Interviewer: The target is an actinomycete TY-Chap C-terminal domain-containing protein, possibly just one domain of it, and the binder is a nanobody, numbered sequentially along its chain.

Target: MTLRRDQIEWACADSTALIELVGFGMDEVVELRELAEHEWDRGNAEIAQHLEQEASAWGHTVRLLRAALAAAGIEEHTGRHRRAS

Starting design: QVQLQESGGGSVQAGGSLKLSCAASGRALSDYAVGWFRQAPGQDREFVATILKAGFTFYADSVKGRFTISRDNAKNTGYLQMNSLKPEDTAVYYCAAGERPSRYNQNVYDYWGQGTQVTVSS

Predicted complex (target, then binder):
Amino acid sequence: MTLRRDQIEWACADSTALIELVGFGMDEVVELRELAEHEWDRGNAEIAQHLEQEASAWGHTVRLLRAALAAAGIEEHTGRHRRAS
Amino acid sequence: QVQLQESGGGSVQAGGSLKLSCAASGRALSDYAVGWFRQAPGQDREFVATILKAGFTFYADSVKGRFTISRDNAKNTGYLQMNSLKPEDTAVYYCAAGERPSRYNQNVYDYWGQGTQVTVSS
């Protein structure tokens, strides 16, 4: 588990926090995959598989956060008249 | 541009607690993520915890549930509360600051303290 639900809700309430967290998560995916590749090359399959599982979990989390960022960015890009609720 | 100074290290028995401080000067620590790393003799420096600018926290699996990272931007200081200490936690602890934190890439942290020794006896 990369983030708790309350952390995700926190990020969705603040676009600046969301941008920071997306950046962090994307870096985690890259770093974990590189570490996993290194461990595969050393023959440490169990360690490599764990690192890949963690990278995949971060990838999923990042996709959720990017969707929230895109929704906020779509609103900001419209130049905006706020929609009537 | 940022100078970091750790304090609060020392010797404690297993099961004890210590609170480390990371005092920053030169610039506001609120502009940075803060990380704590540690290095035991003969080992590579390893990630312990980080707190992002927005306040999200992440921990190494070995310290989850026992350590808590925090910061007080008014005092320009980061903290690491260490509870339920084990002999395996014995290390020099370093604080670090950077705009782009990482658990596995220490090169992204621009500023580092000199370290404070934590010794946990059984």

How does the nanobody sit?

Designer: It rests mainly on helices. In CDR2, Leu52, Lys53 and Ala54 gather around the target's Glu20, while Phe56 and Phe58 cover a largely nonpolar patch that includes the target's Trp10, Leu21 and Phe24. CDR3 meets an acidic stretch and the leucines beside it. All structures and binding effects here are computed, not measured.

Interviewer: What does Ser102→Gly do in CDR3?

Designer: Serine only grazes the target's Phe24 and Glu31. Computed binding is essentially unchanged, so the start remains the working design. Glycine makes no lasting contact, suggesting that the hydroxyl contributes little.

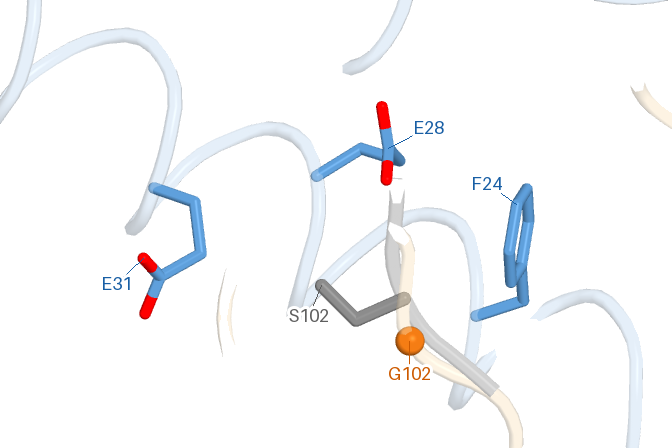
Ser102→Gly near the target's Phe24, Glu28 and Glu31, with the old side chain gray, the new one orange and target residues blue. These views use one predicted model apiece and draw its polar contacts as dashes; a bond that most other predictions lack is treated as absent in the text.

Interviewer: And next door, Arg103→Trp?

Designer: Arginine forms salt bridges with the target's Glu28 and Glu54. The replacement is expected to hurt. Its pose is too uncertain to read contacts from, but losing the positive charge is a plausible cause.

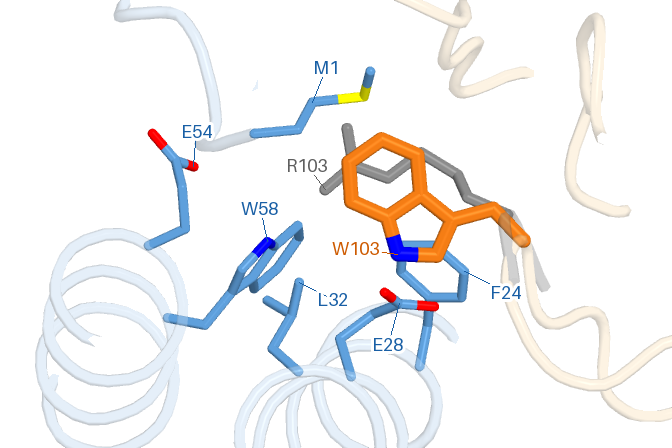
Arg103→Trp with the target's Phe24, Glu28 and Glu54.

Interviewer: What about Arg103→Tyr?

Designer: The same salt bridges are at stake, and computed binding goes down. Tyrosine lies against the target's Glu28, with a backbone hydrogen bond, but that apparently cannot substitute for charge pairing.

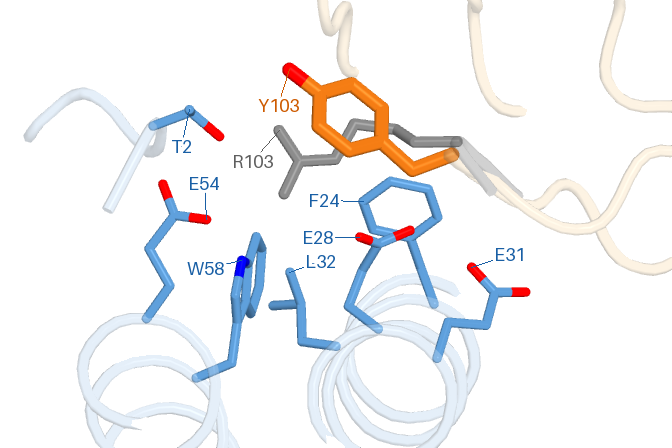
Arg103→Tyr with the target's Glu28, Glu31 and Glu54.

Interviewer: In CDR2, how does Phe56→Met fare?

Designer: The ring touches the target's Gln7, Trp10, Ala11, Ala17 and Leu21. Computed binding goes up, and this becomes the working design. Methionine keeps Gln7, Trp10 and Leu21 but leaves the alanines, and the binder's Phe58 loses the target's Trp58. A flexible nonpolar chain may fit more comfortably than a rigid ring, even while touching less.

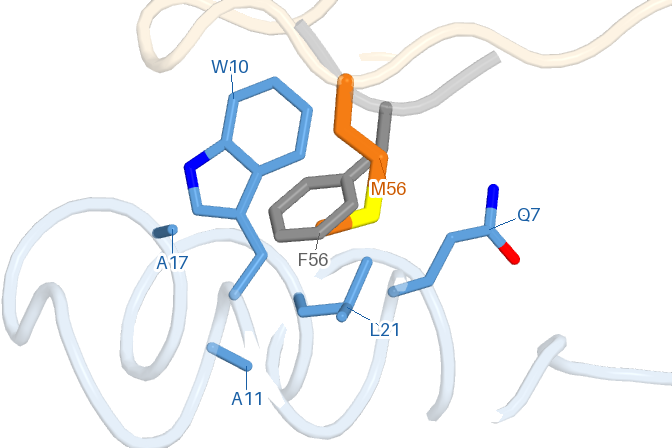
Phe56→Met among the target's Gln7, Trp10, Ala11, Ala17 and Leu21.

Interviewer: Then Tyr104→Leu, in CDR3?

Designer: Tyrosine lies across the target's Glu28, Glu31, Leu32 and Leu35. The replacement is expected to help and is carried forward. Leucine retains all but Glu28, and its compact, branched shape probably nests better against the target's leucines.

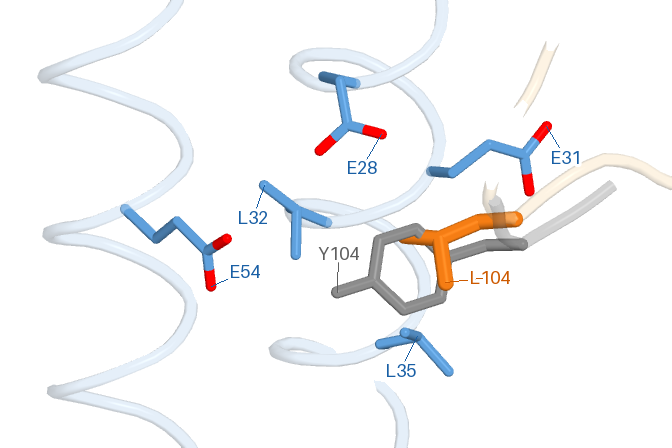
Tyr104→Leu beside the target's Glu31, Leu32 and Leu35.

Interviewer: What happens with Arg103→Val?

Designer: Alongside its salt bridges, arginine now leans on the target's Phe24 and Glu28. Computed binding drops sharply. Valine still touches both, so the missing charge pairs are the likely cost.

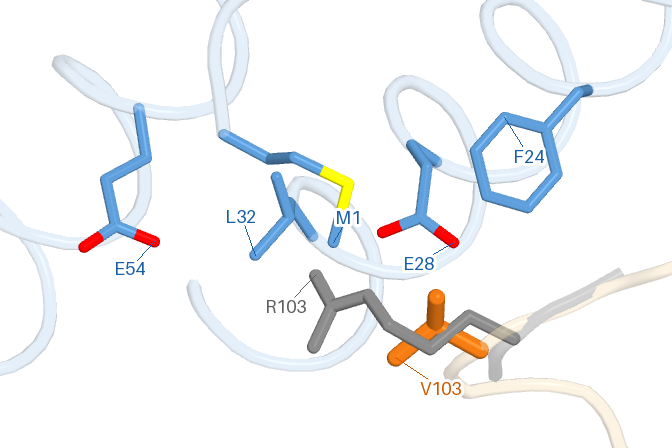
Arg103→Val with the target's Phe24, Glu28 and Glu54.

Interviewer: How about Lys53→Ile together with Ser102→Gly?

Designer: Lysine contacts the target's Glu20, including through a backbone hydrogen bond, and serine brushes Phe24 and Asp27. Computed binding rises, and both replacements join the working design. Isoleucine keeps the Glu20 contacts and adds Thr16, while glycine skims Phe24. The binder's Leu104 also gains a backbone hydrogen bond to Glu28. Glycine's earlier neutrality hints that isoleucine matters, but that was a different background, so the credit stays with the pair.

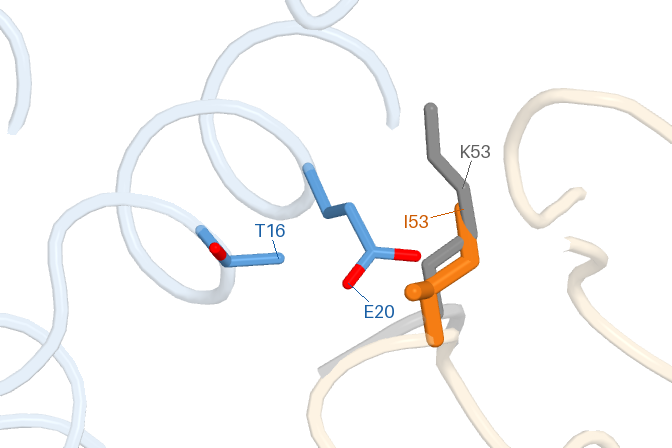
Lys53→Ile beside the target's Thr16 and Glu20.

Interviewer: And reversing an earlier replacement, Leu104→Tyr?

Designer: Leucine has that bond to the target's Glu28 and also touches Glu31, Leu32 and Leu35. Going back is expected to hurt. Tyrosine covers the same residues without the bond, and the binder's Asn105 loses its hydrogen bond to the target's Asp27. The ring may push the loop out of place.

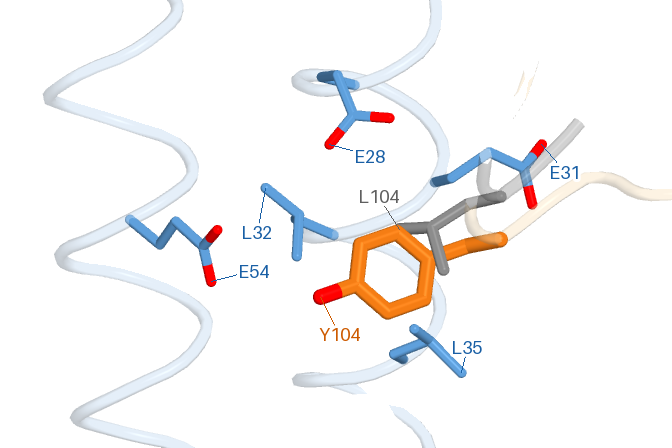
Leu104→Tyr with the target's Glu28, Glu31, Leu32 and Leu35.

Interviewer: What of Glu99→Trp with Pro101→Tyr?

Designer: Glutamate has no persistent contact, while proline sits against the target's Glu20 and Phe24. Computed binding falls steeply. Tryptophan reaches the target's Arg82 and tyrosine keeps proline's partners, but the binder's Leu52, Ile53 and Arg103 each lose contact with part of the helices. Added bulk or the loss of proline's rigidity could be responsible.

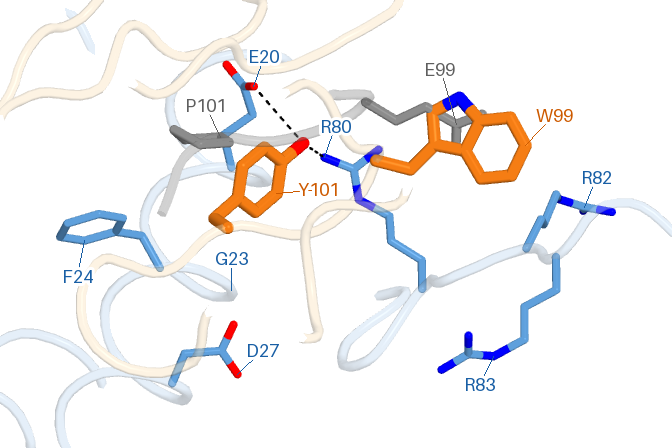
Pro101→Tyr and Glu99→Trp with the target's Glu20, Phe24 and Arg82.

Interviewer: What does Met56→Phe do at this stage?

Designer: Methionine nestles against the target's Gln7, Trp10 and Leu21. Restoring the ring is expected to hurt badly. It regains Ala11 and Ala17, but the binder's Ile53 and Ala54 come away from the target's Thr16, and Phe58 trades Gln7 for Trp58. The ring seems to change how CDR2 settles.

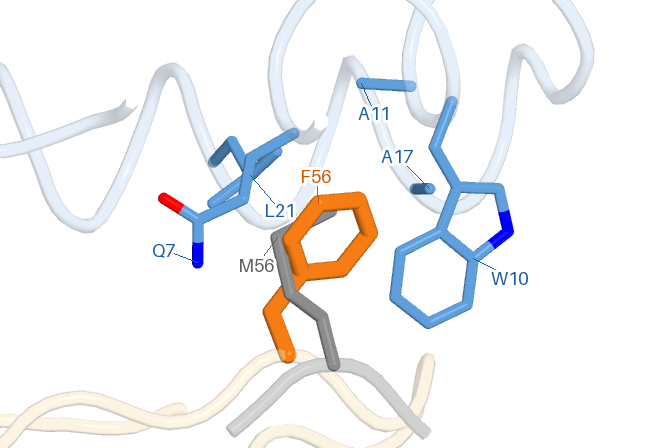
Met56→Phe among the target's Gln7, Trp10, Ala11, Ala17 and Leu21.

Interviewer: And Leu104→His?

Designer: Leucine spans the target's Glu28, Glu31, Leu32 and Leu35. With histidine, computed binding goes down. It hydrogen-bonds to Glu28 and touches the others, but the binder's Asn105 again loses its bond to Asp27. As with tyrosine, a flat ring with a polar group probably suits the leucines less well.

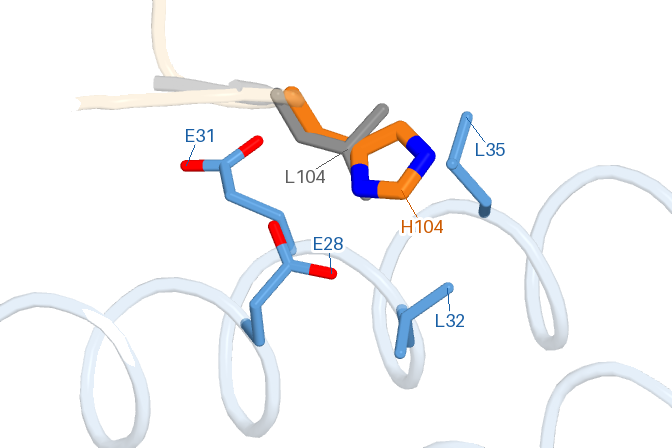
Leu104→His with the target's Glu28, Glu31, Leu32 and Leu35.

Interviewer: How does Gly102→Asn turn out?

Designer: Glycine makes only glancing contact with the target's Phe24. Computed binding goes down a long way. Asparagine bonds to the backbone of the target's Asp27 and touches Glu31, yet CDR2 loses contacts at Thr16 and Leu21. Making room for it may tilt the binder.

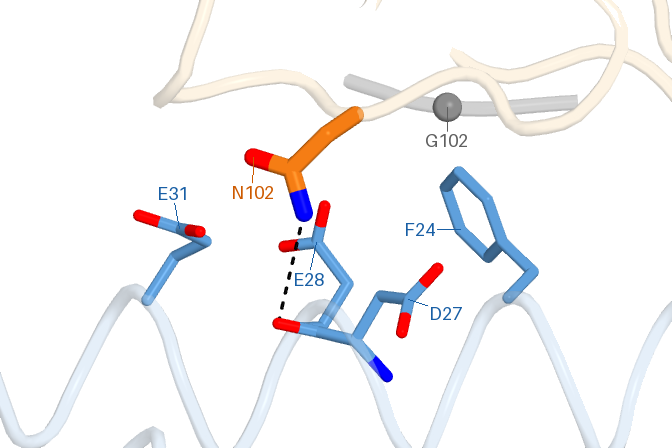
Gly102→Asn near the target's Phe24, Asp27 and Glu31.

Interviewer: What about Arg100→Leu with Gly102→Ser?

Designer: Arginine forms a salt bridge with the target's Asp27, and glycine just skims Phe24. Together the replacements are expected to hurt. Leucine hardly reaches the target's His81, while serine hydrogen-bonds to Asp27. That bond may be a poor exchange for the salt bridge, though the replacements' effects cannot be separated.

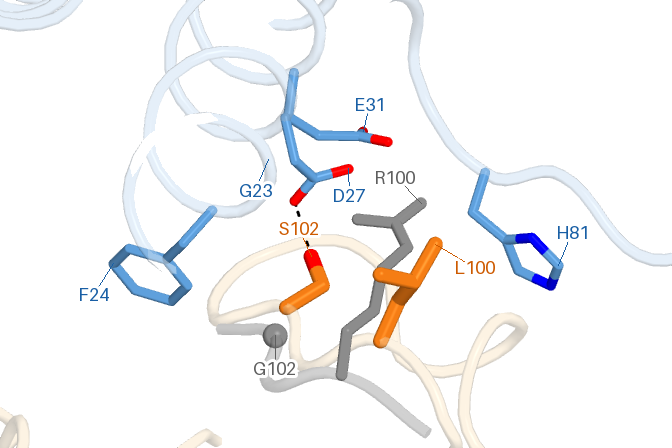
Arg100→Leu and Gly102→Ser with the target's Phe24, Asp27 and His81.

Interviewer: And Gly55→Tyr combined with Arg103→Trp?

Designer: Glycine lightly touches the target's Trp10, and arginine pairs with Glu28 and Glu54. Computed binding plunges, and no reliable pose emerges. Tryptophan was already unfavorable alone, so this says little about position 55.

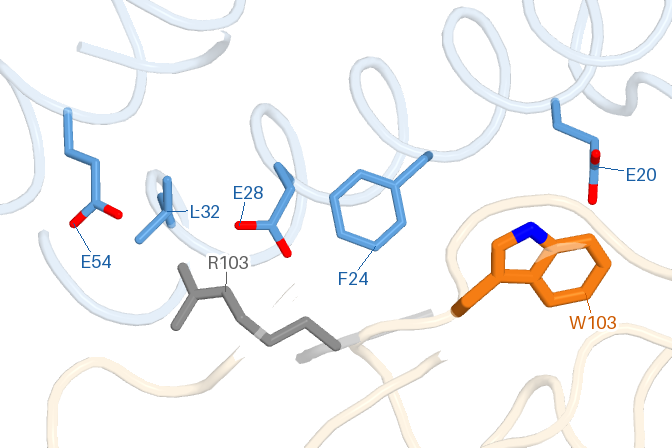
Arg103→Trp, with the variant laid onto the earlier design's pose, near the target's Phe24, Glu28 and Glu54.

Interviewer: What comes of Leu52→Tyr with Asn105→His?

Designer: Leucine rests on the target's Glu20 and Leu21, while asparagine hydrogen-bonds to Asp27 and touches Glu31. This design is expected to hurt greatly. Either ring might crowd the interface, but the pose is too uncertain for contacts to explain the result.

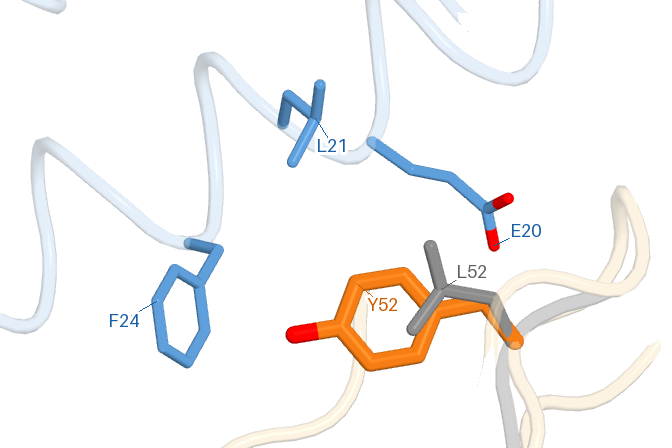
Leu52→Tyr near the target's Glu20, Leu21 and Phe24.

Interviewer: And Arg103→Phe?

Designer: Arginine leans on the target's Phe24 and bridges Glu28 and Glu54. Computed binding falls heavily. Phenylalanine touches the target's Met1, Phe24 and Glu28, with a backbone hydrogen bond to the last. Like the other neutral residues here, it cannot form salt bridges, which probably explains the loss.

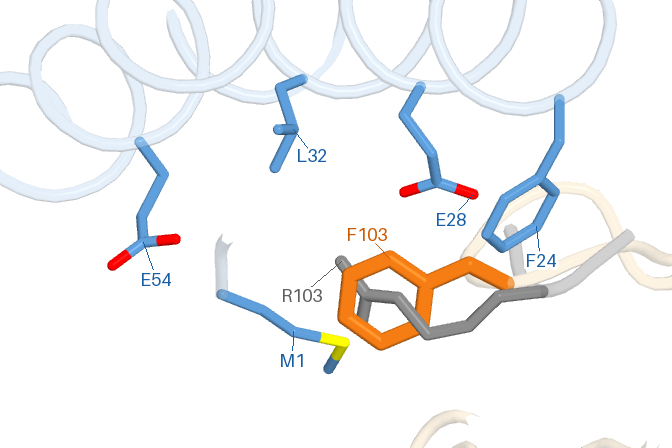
Arg103→Phe with the target's Met1, Phe24, Glu28 and Glu54.

Interviewer: What does Gly102→Met do?

Designer: It replaces glycine's faint contact with the target's Phe24, and computed binding declines sharply. Methionine lies against the target's Asp27, while CDR2 loses the same Thr16 and Leu21 contacts as with asparagine. Since polar and nonpolar side chains behave alike, size is the likely problem.

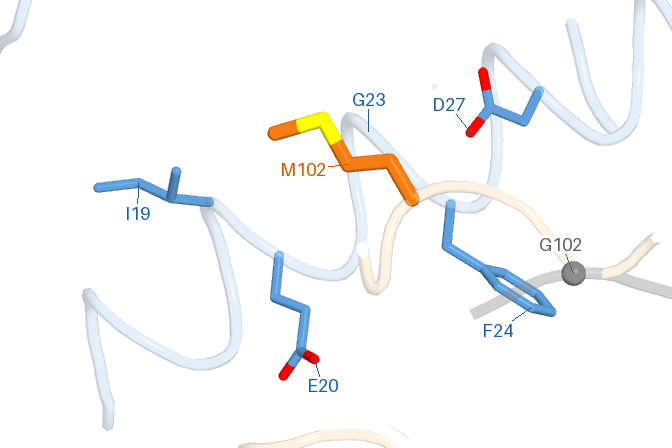
Gly102→Met, with the old binder laid onto the new pose, near the target's Glu20, Phe24 and Asp27.

Interviewer: Which design is best overall?

Designer: The one carrying Lys53→Ile, Phe56→Met, Ser102→Gly and Tyr104→Leu. Its computed binding is far above the start's, and its interface is predicted with confidence.

Final design: QVQLQESGGGSVQAGGSLKLSCAASGRALSDYAVGWFRQAPGQDREFVATILIAGMTFYADSVKGRFTISRDNAKNTGYLQMNSLKPEDTAVYYCAAGERPGRLNQNVYDYWGQGTQVTVSS

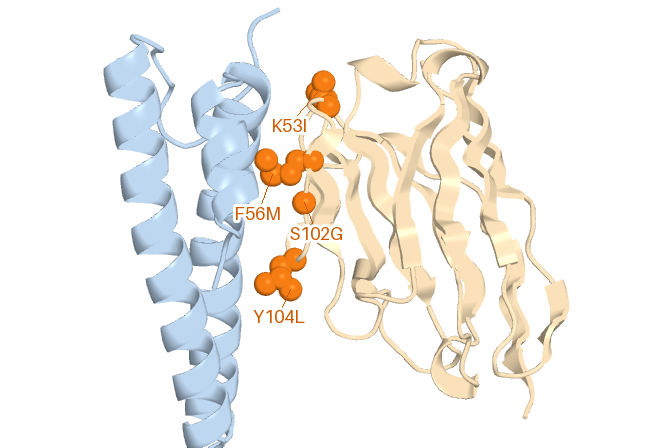
The whole final complex, with the target pale blue, the binder pale orange and side chains that differ from the start as orange spheres.

Interviewer: So what does this target want from a binder?

Designer: In CDR2, the predictions favor a nonpolar surface, with flexible Met56 against the target's Trp10 and Leu21, flanked by Leu52 and Phe58. The binder's Ile53 and Ala54 touch the target's Thr16 and hold Glu20 through their backbones.

In CDR3, they most clearly favor Arg103, pairing with the target's Glu28 and Glu54, and compact Leu104 against its Leu32 and Leu35. The binder's Arg100 and Asn105 at the target's Asp27, and Pro101 at its Phe24, also look worth keeping, though each is only replaced as part of a pair.

They disfavor neutral residues at binder position 103, phenylalanine at 56, the rings tried at 104, and side chains larger than serine at 102. On this surface, extra contacts are not expected to help when they unseat the rest of the interface.